The target was the mitochondrial 10 kDa heat shock protein, with this sequence: MAKAFRKFLPMFDRVLVERFSAETVTKGGIMIPEKSQGKVLQATVVAVGPGTTNKNGAVTPVSVTVGEKVLLPEYGGTKVVLDDKDYFLFRDADILGKYVE

The starting nanobody, numbered sequentially along its chain, was this: QVQLQESGGGLVQAGGSLRLSCAASGTTFTLYRMGWYRQAPGKERELVAGITLGRFPYYADSVKSRFTISRDNAKNTVYLQMNSLKPEDTAVYYCAAFSYSVGGDDYWGQGTQVTVSS

Structure prediction before any mutation:
């Protein structure tokens, strides 16, 4: 079978992100010390969970949508490896902000 | 619904180059991983190259160093630059769009023929 890309469904209010590459951050004009280049805090949202369900059955969706760019906290998140590439899973509430147009 | 249209295929001599394009319409291109697959007569469709939302590329071993995938999200277009073509690269090439979620749909183009003569 052809090598298919793996799917991933975040549970509850979790958000799967792809961190920006060091090249992308450098192109934006930000000089990053060499030791800090492995910790890019900007990311693209690639998948979102359905949100959280309250006791009345109402769903509070996550605050971000696929394709949005976000700022991550310096620590935290869980690494998820899909197709030999690192992705990171965060709770919606732990994402620090999103870049708006 | 996403609609994908490939272009740029054709007949080329071994050692030559082609650039395939895939234009997407019907939704935002930034929601999907994009890929190129190919299918030669009598063979199963195989992944040639893919590119993530953040532009991380993947390649089949048989095309590494010869093919380059890129995406232009502003133009809703993905490209496949194919260099040093071999007769073994002869196939119908399909553009595809894949969501990350299990509930998301996958979309395929109609294909474009690439023929590499010896």
């Amino acid at each position: 079978m052809a090598k298919a890309f793996r799917k991933f469904l975040p549970m509850f209010d979790r958000v799967l992100v792809e961190r920006f590459s060091a090249e992308t951050v450098t192109k934006g004009g930000i000089m990053i010390p060499e030791k800090s280049q492995g910790k890019v805090l900007q990311a693209t949202v690639v998948a979102v969970g359905p949100g959280t369900t309250n006791k009345n059955g109402a769903v509070t969706p996550v605050s971000v949508t696929v394709g949005e760019k976000v700022l991550l906290p310096e620590y935290g998140g869980t690494k998820v490896v899909l197709d030999d590439k690192d992705y990171f899973l965060f709770r919606d509430a732990d994402i620090l902000g999103k870049y708006v147009e | 619904q996403v609609q994908l249209q490939e272009s740029g295929g054709g007949l080329v001599q071994a050692g030559g180059s082609l650039r395939l394009s895939c234009a997407a319409s019907g939704t935002t291109f930034t929601l999907y991983r994009m890929g190129w697959y190919r299918q030669a007569p009598g063979k199963e469709r195989e992944l040639v190259a893919g590119i993530t939302l953040g532009r991380f590329p993947y390649y089949a071993d048989s095309v590494k160093s010869r093919f380059t995938i890129s995406r232009d999200n502003a133009k809703n277009t993905v490209y496949l630059q194919m260099n040093s073509l071999k007769p073994e690269d002869t196939a119908v090439y399909y553009c595809a769009a894949f969501s990350y979620s299990v509930g998301g749909d996958d979309y395929w183009g109609q294909g474009t023929q690439v023929t590499v003569s010896s």

Nothing here was measured at the bench, and every structure and outcome came from computational prediction.

We begin with a variant that changed tyrosine 100 to leucine and aspartate 106 to glutamine, both in the nanobody's CDR3. Predicted affinity fell sharply. Tyr100 had paired its backbone with the target's Phe8, rested against Val46, Leu82 and Tyr87, and hydrogen-bonded to Tyr87, while Asp106 had formed a salt bridge with the target's Lys7. The variant could not be placed reliably, and either the lost ring or the lost charge might have been responsible.

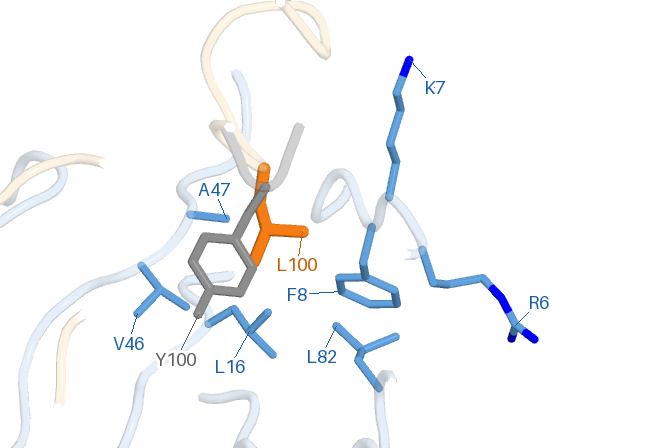
Tyrosine 100 to leucine is shown near Phe8, Val46 and Leu82, with the old side chain gray, the new one orange and target residues blue. In every panel, a dashed line is a polar contact in that particular model; the text follows the consensus of the predictions, so the two can differ.

Changing only tyrosine 100 to histidine was predicted to be strongly deleterious, and left no trustworthy pose. Histidine is smaller and more polar, so it probably covered the target's hydrophobic patch less well.

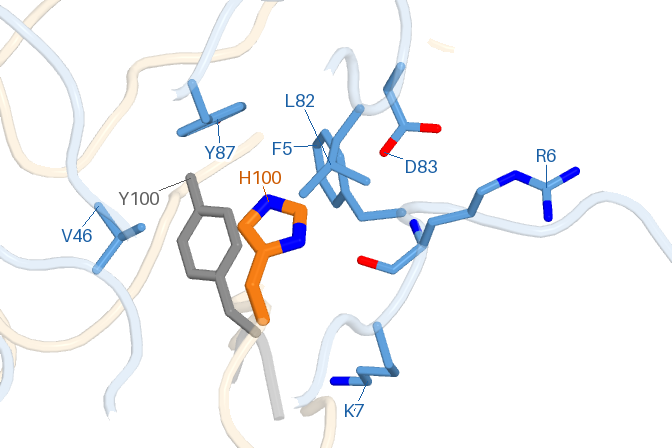
Tyrosine 100 to histidine is shown with the target's Val46, Leu82 and Tyr87.

With valine 102 to proline, also in CDR3, the nanobody was predicted to bind more tightly. Valine had only grazed the target's Lys7 and Leu9, whereas proline settled against both. Its ring also restricts the backbone and may have steadied the loop. This became the parent sequence.

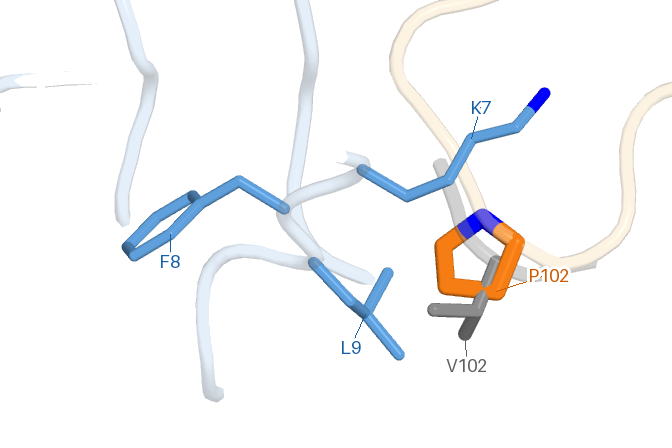
Valine 102 to proline is shown with the target's Lys7, Phe8 and Leu9.

The next variant combined leucine 31 to aspartate in CDR1 with serine 101 to arginine and proline 102 to aspartate. Predicted affinity dropped steeply. Leu31 had leaned on the target's Val66, Ser101 had skimmed Lys7, Phe8 and Ala47, and Pro102 had lain against Lys7 and Leu9. Charges may have suited these largely nonpolar surfaces poorly, but no dependable pose emerged and no edit could be singled out.

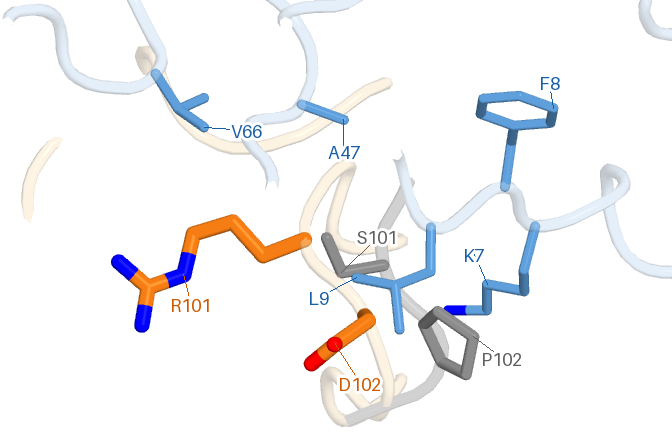
Serine 101 to arginine and proline 102 to aspartate are laid onto the earlier pose, near the target's Lys7, Phe8 and Leu9.

Glycine 54 to asparagine in CDR2, together with tyrosine 100 to histidine, was predicted to bind far more weakly. Gly54 had made a backbone hydrogen bond to the target's Glu18, but the new complex was too uncertain to interpret. Since histidine had already been costly alone, this said little about asparagine.

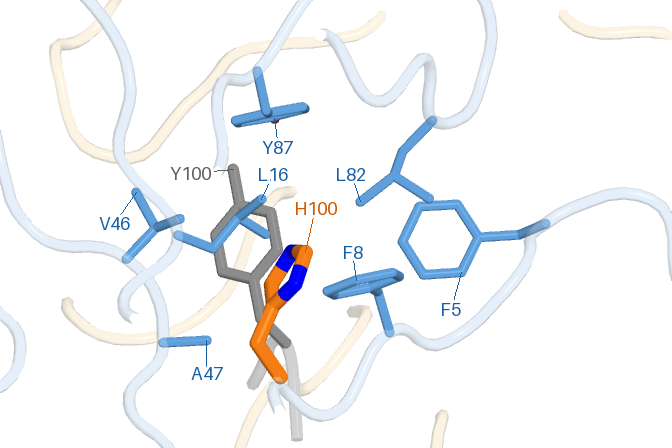
Tyrosine 100 to histidine is shown among the target's Phe8, Val46, Leu82 and Tyr87.

Pairing glycine 54 to asparagine with phenylalanine 98 to serine in CDR3 was predicted to be beneficial. Asn54 kept the backbone bond to the target's Glu18, added hydrogen bonds to that residue's backbone and to Thr44, and nestled against Glu18 and Phe20. Ser98 still touched the target's Phe5. Elsewhere, the nanobody's Tyr37 shifted from the target's Ala2 to Ala4, Leu53 left Val46, and Tyr58 lost its bond to the backbone of Asp83. The amide's new bonds offered a plausible explanation, although neither edit was tested alone. Both entered the parent sequence.

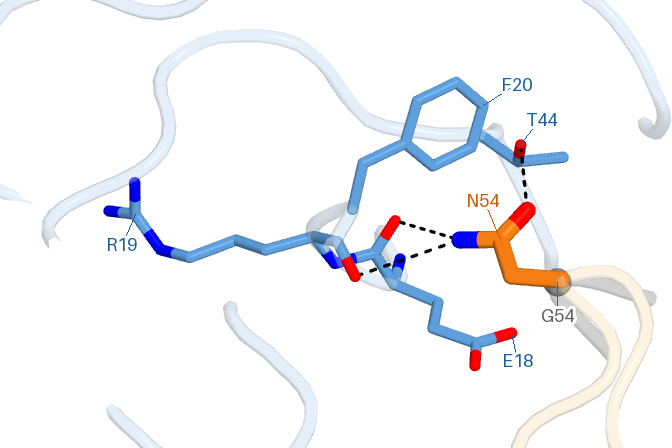
Glycine 54 to asparagine is shown with the target's Glu18, Arg19, Phe20 and Thr44.

Methionine 34 to phenylalanine in CDR1, tyrosine 58 to phenylalanine in CDR2 and aspartate 106 to glutamate left predicted affinity about the same. Residue 34 remained at the fringe of the target's Phe5, and Phe58 covered Phe5 and Asp83 as tyrosine had. Glu106 gave up the salt bridge to Lys7 and the packing against Ala4, suggesting that these were dispensable here or offset by the other edits. The parent sequence stayed.

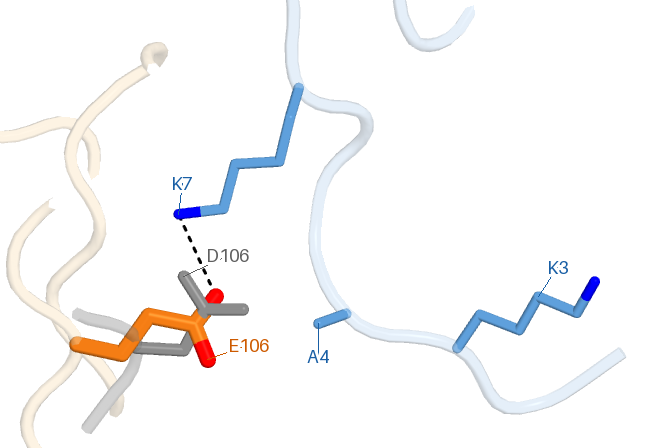
Aspartate 106 to glutamate is shown with the target's Lys3, Ala4 and Lys7.

Predicted affinity fell with tyrosine 100 to methionine and proline 102 to glutamate. Met100 reached the target's Leu16 and Val46 but lost the hydrogen bonds to Phe8 and Tyr87, and Glu102 found no lasting partner. The nanobody's Leu47 also slipped off the target's Phe5. Replacing both rings with flexible chains may have loosened the loop.

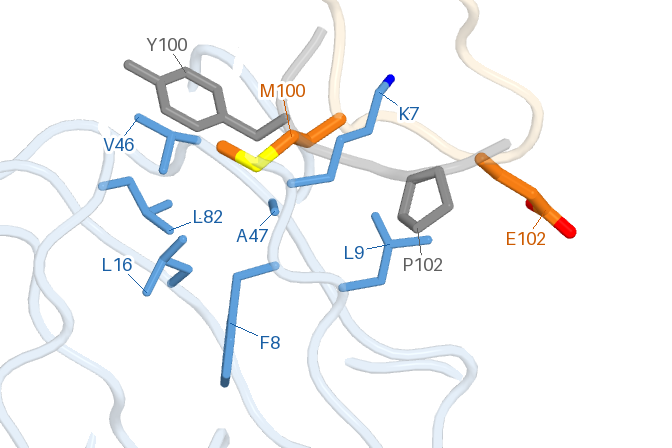
Tyrosine 100 to methionine and proline 102 to glutamate are shown near the target's Lys7, Leu9, Leu16 and Val46.

Tyrosine 100 to histidine, made alone on the current parent sequence, was predicted to be deleterious. This time there was a pose to read. His100 preserved the hydrogen bonds to the target's Phe8 and Tyr87 and the packing on Val46 and Tyr87, but no longer reached Leu82, consistent with its smaller ring.

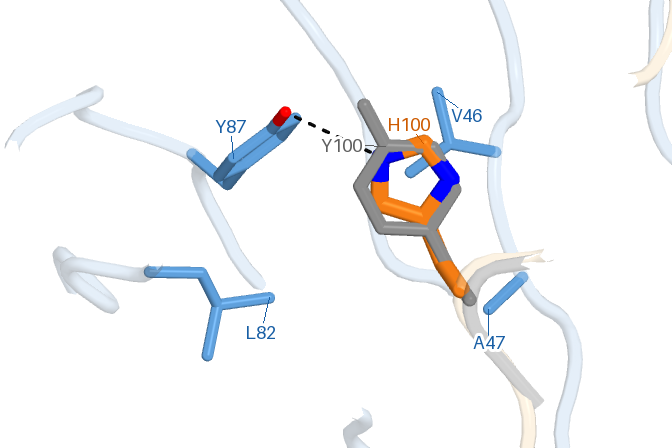
Tyrosine 100 to histidine is shown beside the target's Val46, Ala47, Leu82 and Tyr87.

Then came tyrosine 58 to lysine, tyrosine 100 to histidine and glycine 104 to tryptophan in CDR3. Predicted affinity rose. Lys58 gave up tyrosine's packing on the target's Phe5 and Asp83 and only brushed Asp83 and Asp84. His100 again missed Leu82, and Trp104 simply kept glycine's backbone bond to Lys7, so the contacts did not explain the gain. Because histidine alone had been unfavorable, the benefit presumably involved one or both companions, perhaps through lysine's charge near the aspartates. All three edits passed into the parent sequence.

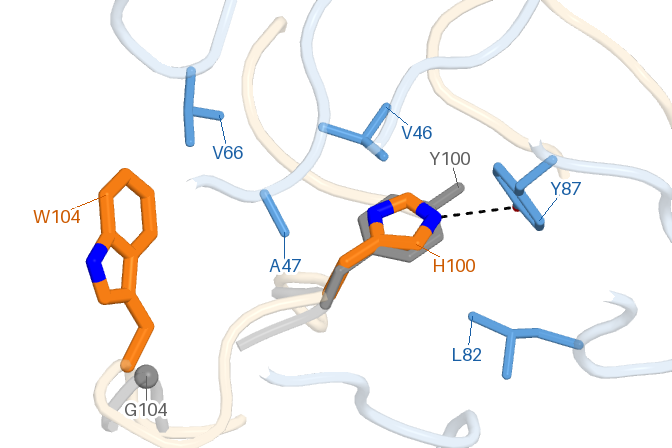
Tyrosine 100 to histidine and glycine 104 to tryptophan are shown with the target's Val46, Val66, Leu82 and Tyr87.

Threonine 52 to valine, in CDR2, was predicted to be severely deleterious. Thr52 had hydrogen-bonded to the target's Glu18 and packed against it, and the variant had no reliable pose. Valine has nearly the same shape but a methyl in place of the hydroxyl, which pointed to that hydrogen bond as an anchor.

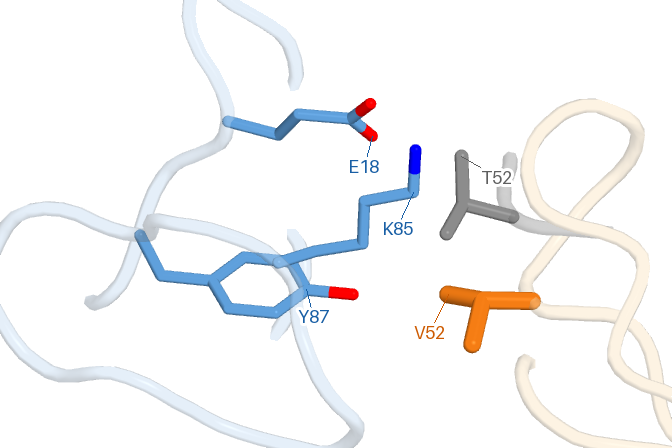
Threonine 52 to valine is shown with the target's Glu18, Lys85 and Tyr87.

After proline 102 to leucine, the nanobody was predicted to bind more weakly. Proline had by now lain along the target's Lys7, Phe8 and Leu9, while leucine held only Lys7. Hydrophobicity alone was apparently not enough.

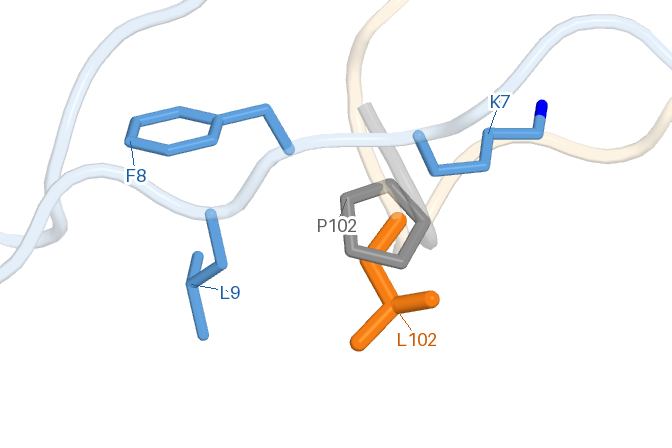
Proline 102 to leucine is shown against the target's Lys7, Phe8 and Leu9.

Serine 99 to glutamine with serine 101 to asparagine, both in CDR3, was predicted to be neutral. Gln99 retained the bond to the target's Lys7, which ran through the nanobody's backbone. Asn101 traded its backbone bond to Lys7 for a bond to the backbone of the target's Val48, seemingly an even exchange. Neither edit was kept.

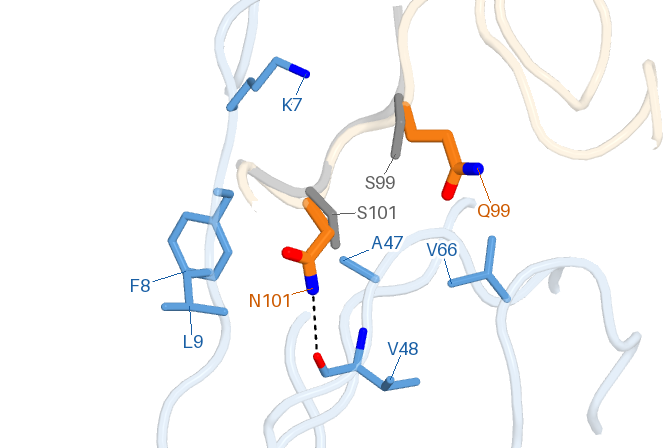
Serine 99 to glutamine and serine 101 to asparagine are shown near the target's Lys7, Phe8 and Val48.

Combining phenylalanine 56 to histidine in CDR2 with serine 99 to glutamine and serine 101 to asparagine made little difference to predicted affinity. His56 rested on the target's Lys85 as phenylalanine had, and the CDR3 pair behaved as before. The parent sequence was retained.

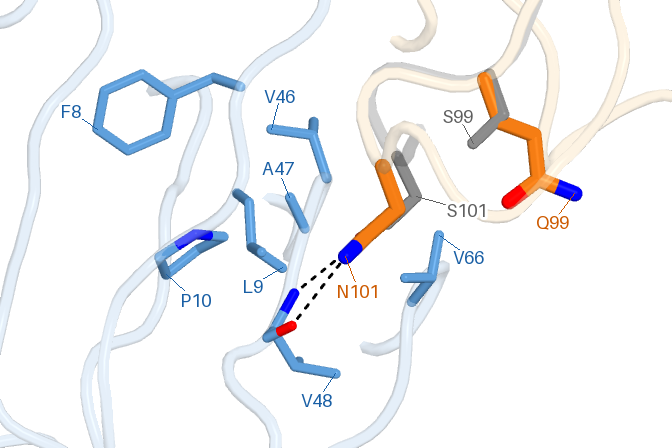
Serine 99 to glutamine and serine 101 to asparagine are shown with the target's Phe8, Ala47 and Val48.

On its own, phenylalanine 56 to histidine was predicted to be neutral and was not adopted. Either flat ring lay against the target's Lys85, so this site seemed tolerant of added polarity.

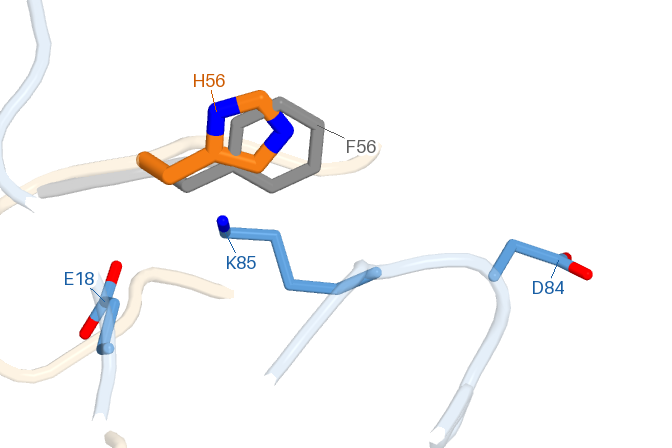
Phenylalanine 56 to histidine is shown with the target's Glu18, Asp84 and Lys85.

Proline 102 to tryptophan lowered predicted affinity. The bulky ring made only glancing contact with the target's Lys7, Phe8 and Leu9, and the nanobody's Tyr37 lost its hydrogen bond and packing with the target's Ala4. As with valine and leucine, the likely shortfall was proline's compact, rigid fit.

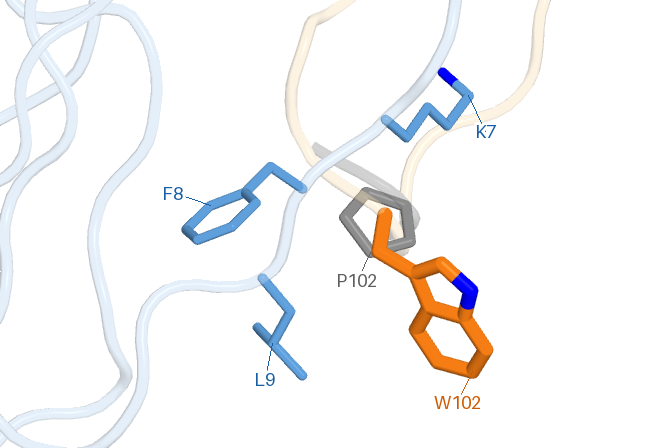
Proline 102 to tryptophan is shown with the target's Lys7, Phe8 and Leu9.

The best design overall was therefore the variant carrying Asn54, Lys58, Ser98, His100, Pro102 and Trp104. It had a confidently modelled interface and was predicted to bind far more tightly than the starting nanobody: QVQLQESGGGLVQAGGSLRLSCAASGTTFTLYRMGWYRQAPGKERELVAGITLNRFPKYADSVKSRFTISRDNAKNTVYLQMNSLKPEDTAVYYCAASSHSPGWDDYWGQGTQVTVSS

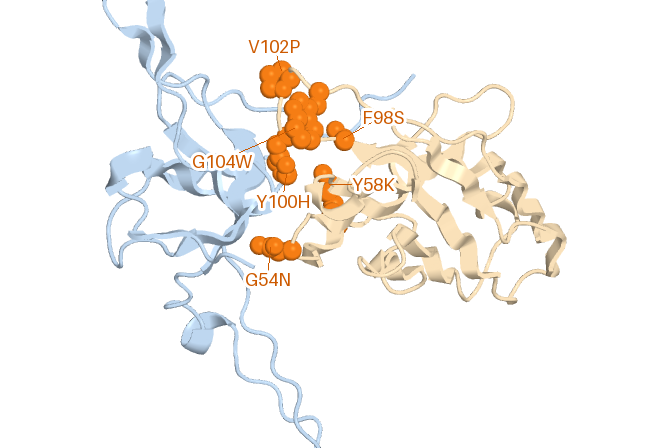
The final complex is shown with the target pale blue, the nanobody pale orange and the side chains that differ from the start as orange spheres.

So what did this target want? The predictions favored a CDR3 that hydrogen-bonded through its backbone to the target's Lys7 and Phe8, with proline at 102 lying along Lys7 to Leu9. At 100 they favored an aromatic ring able to hydrogen-bond to the target's Tyr87. Tyrosine did better than histidine in direct comparisons, and histidine advanced only alongside Lys58 and Trp104. In CDR2 they favored polar partners for the target's Glu18, namely threonine at 52 and, in company with Ser98, asparagine at 54.

Around that core, the nanobody's Arg33 formed a salt bridge with the target's Asp83, Leu31 met Val66, and the framework residues Tyr37, Arg45, Leu47 and Trp108 held the target's N-terminal stretch, though none was tested individually. Position 56 accepted either ring tried, and 99 and 101 together accepted amides. The predictions argued against removing the hydroxyl at 52 or replacing the proline at 102 and, less directly, against nonaromatic residues at 100 or several new charges facing nonpolar surface.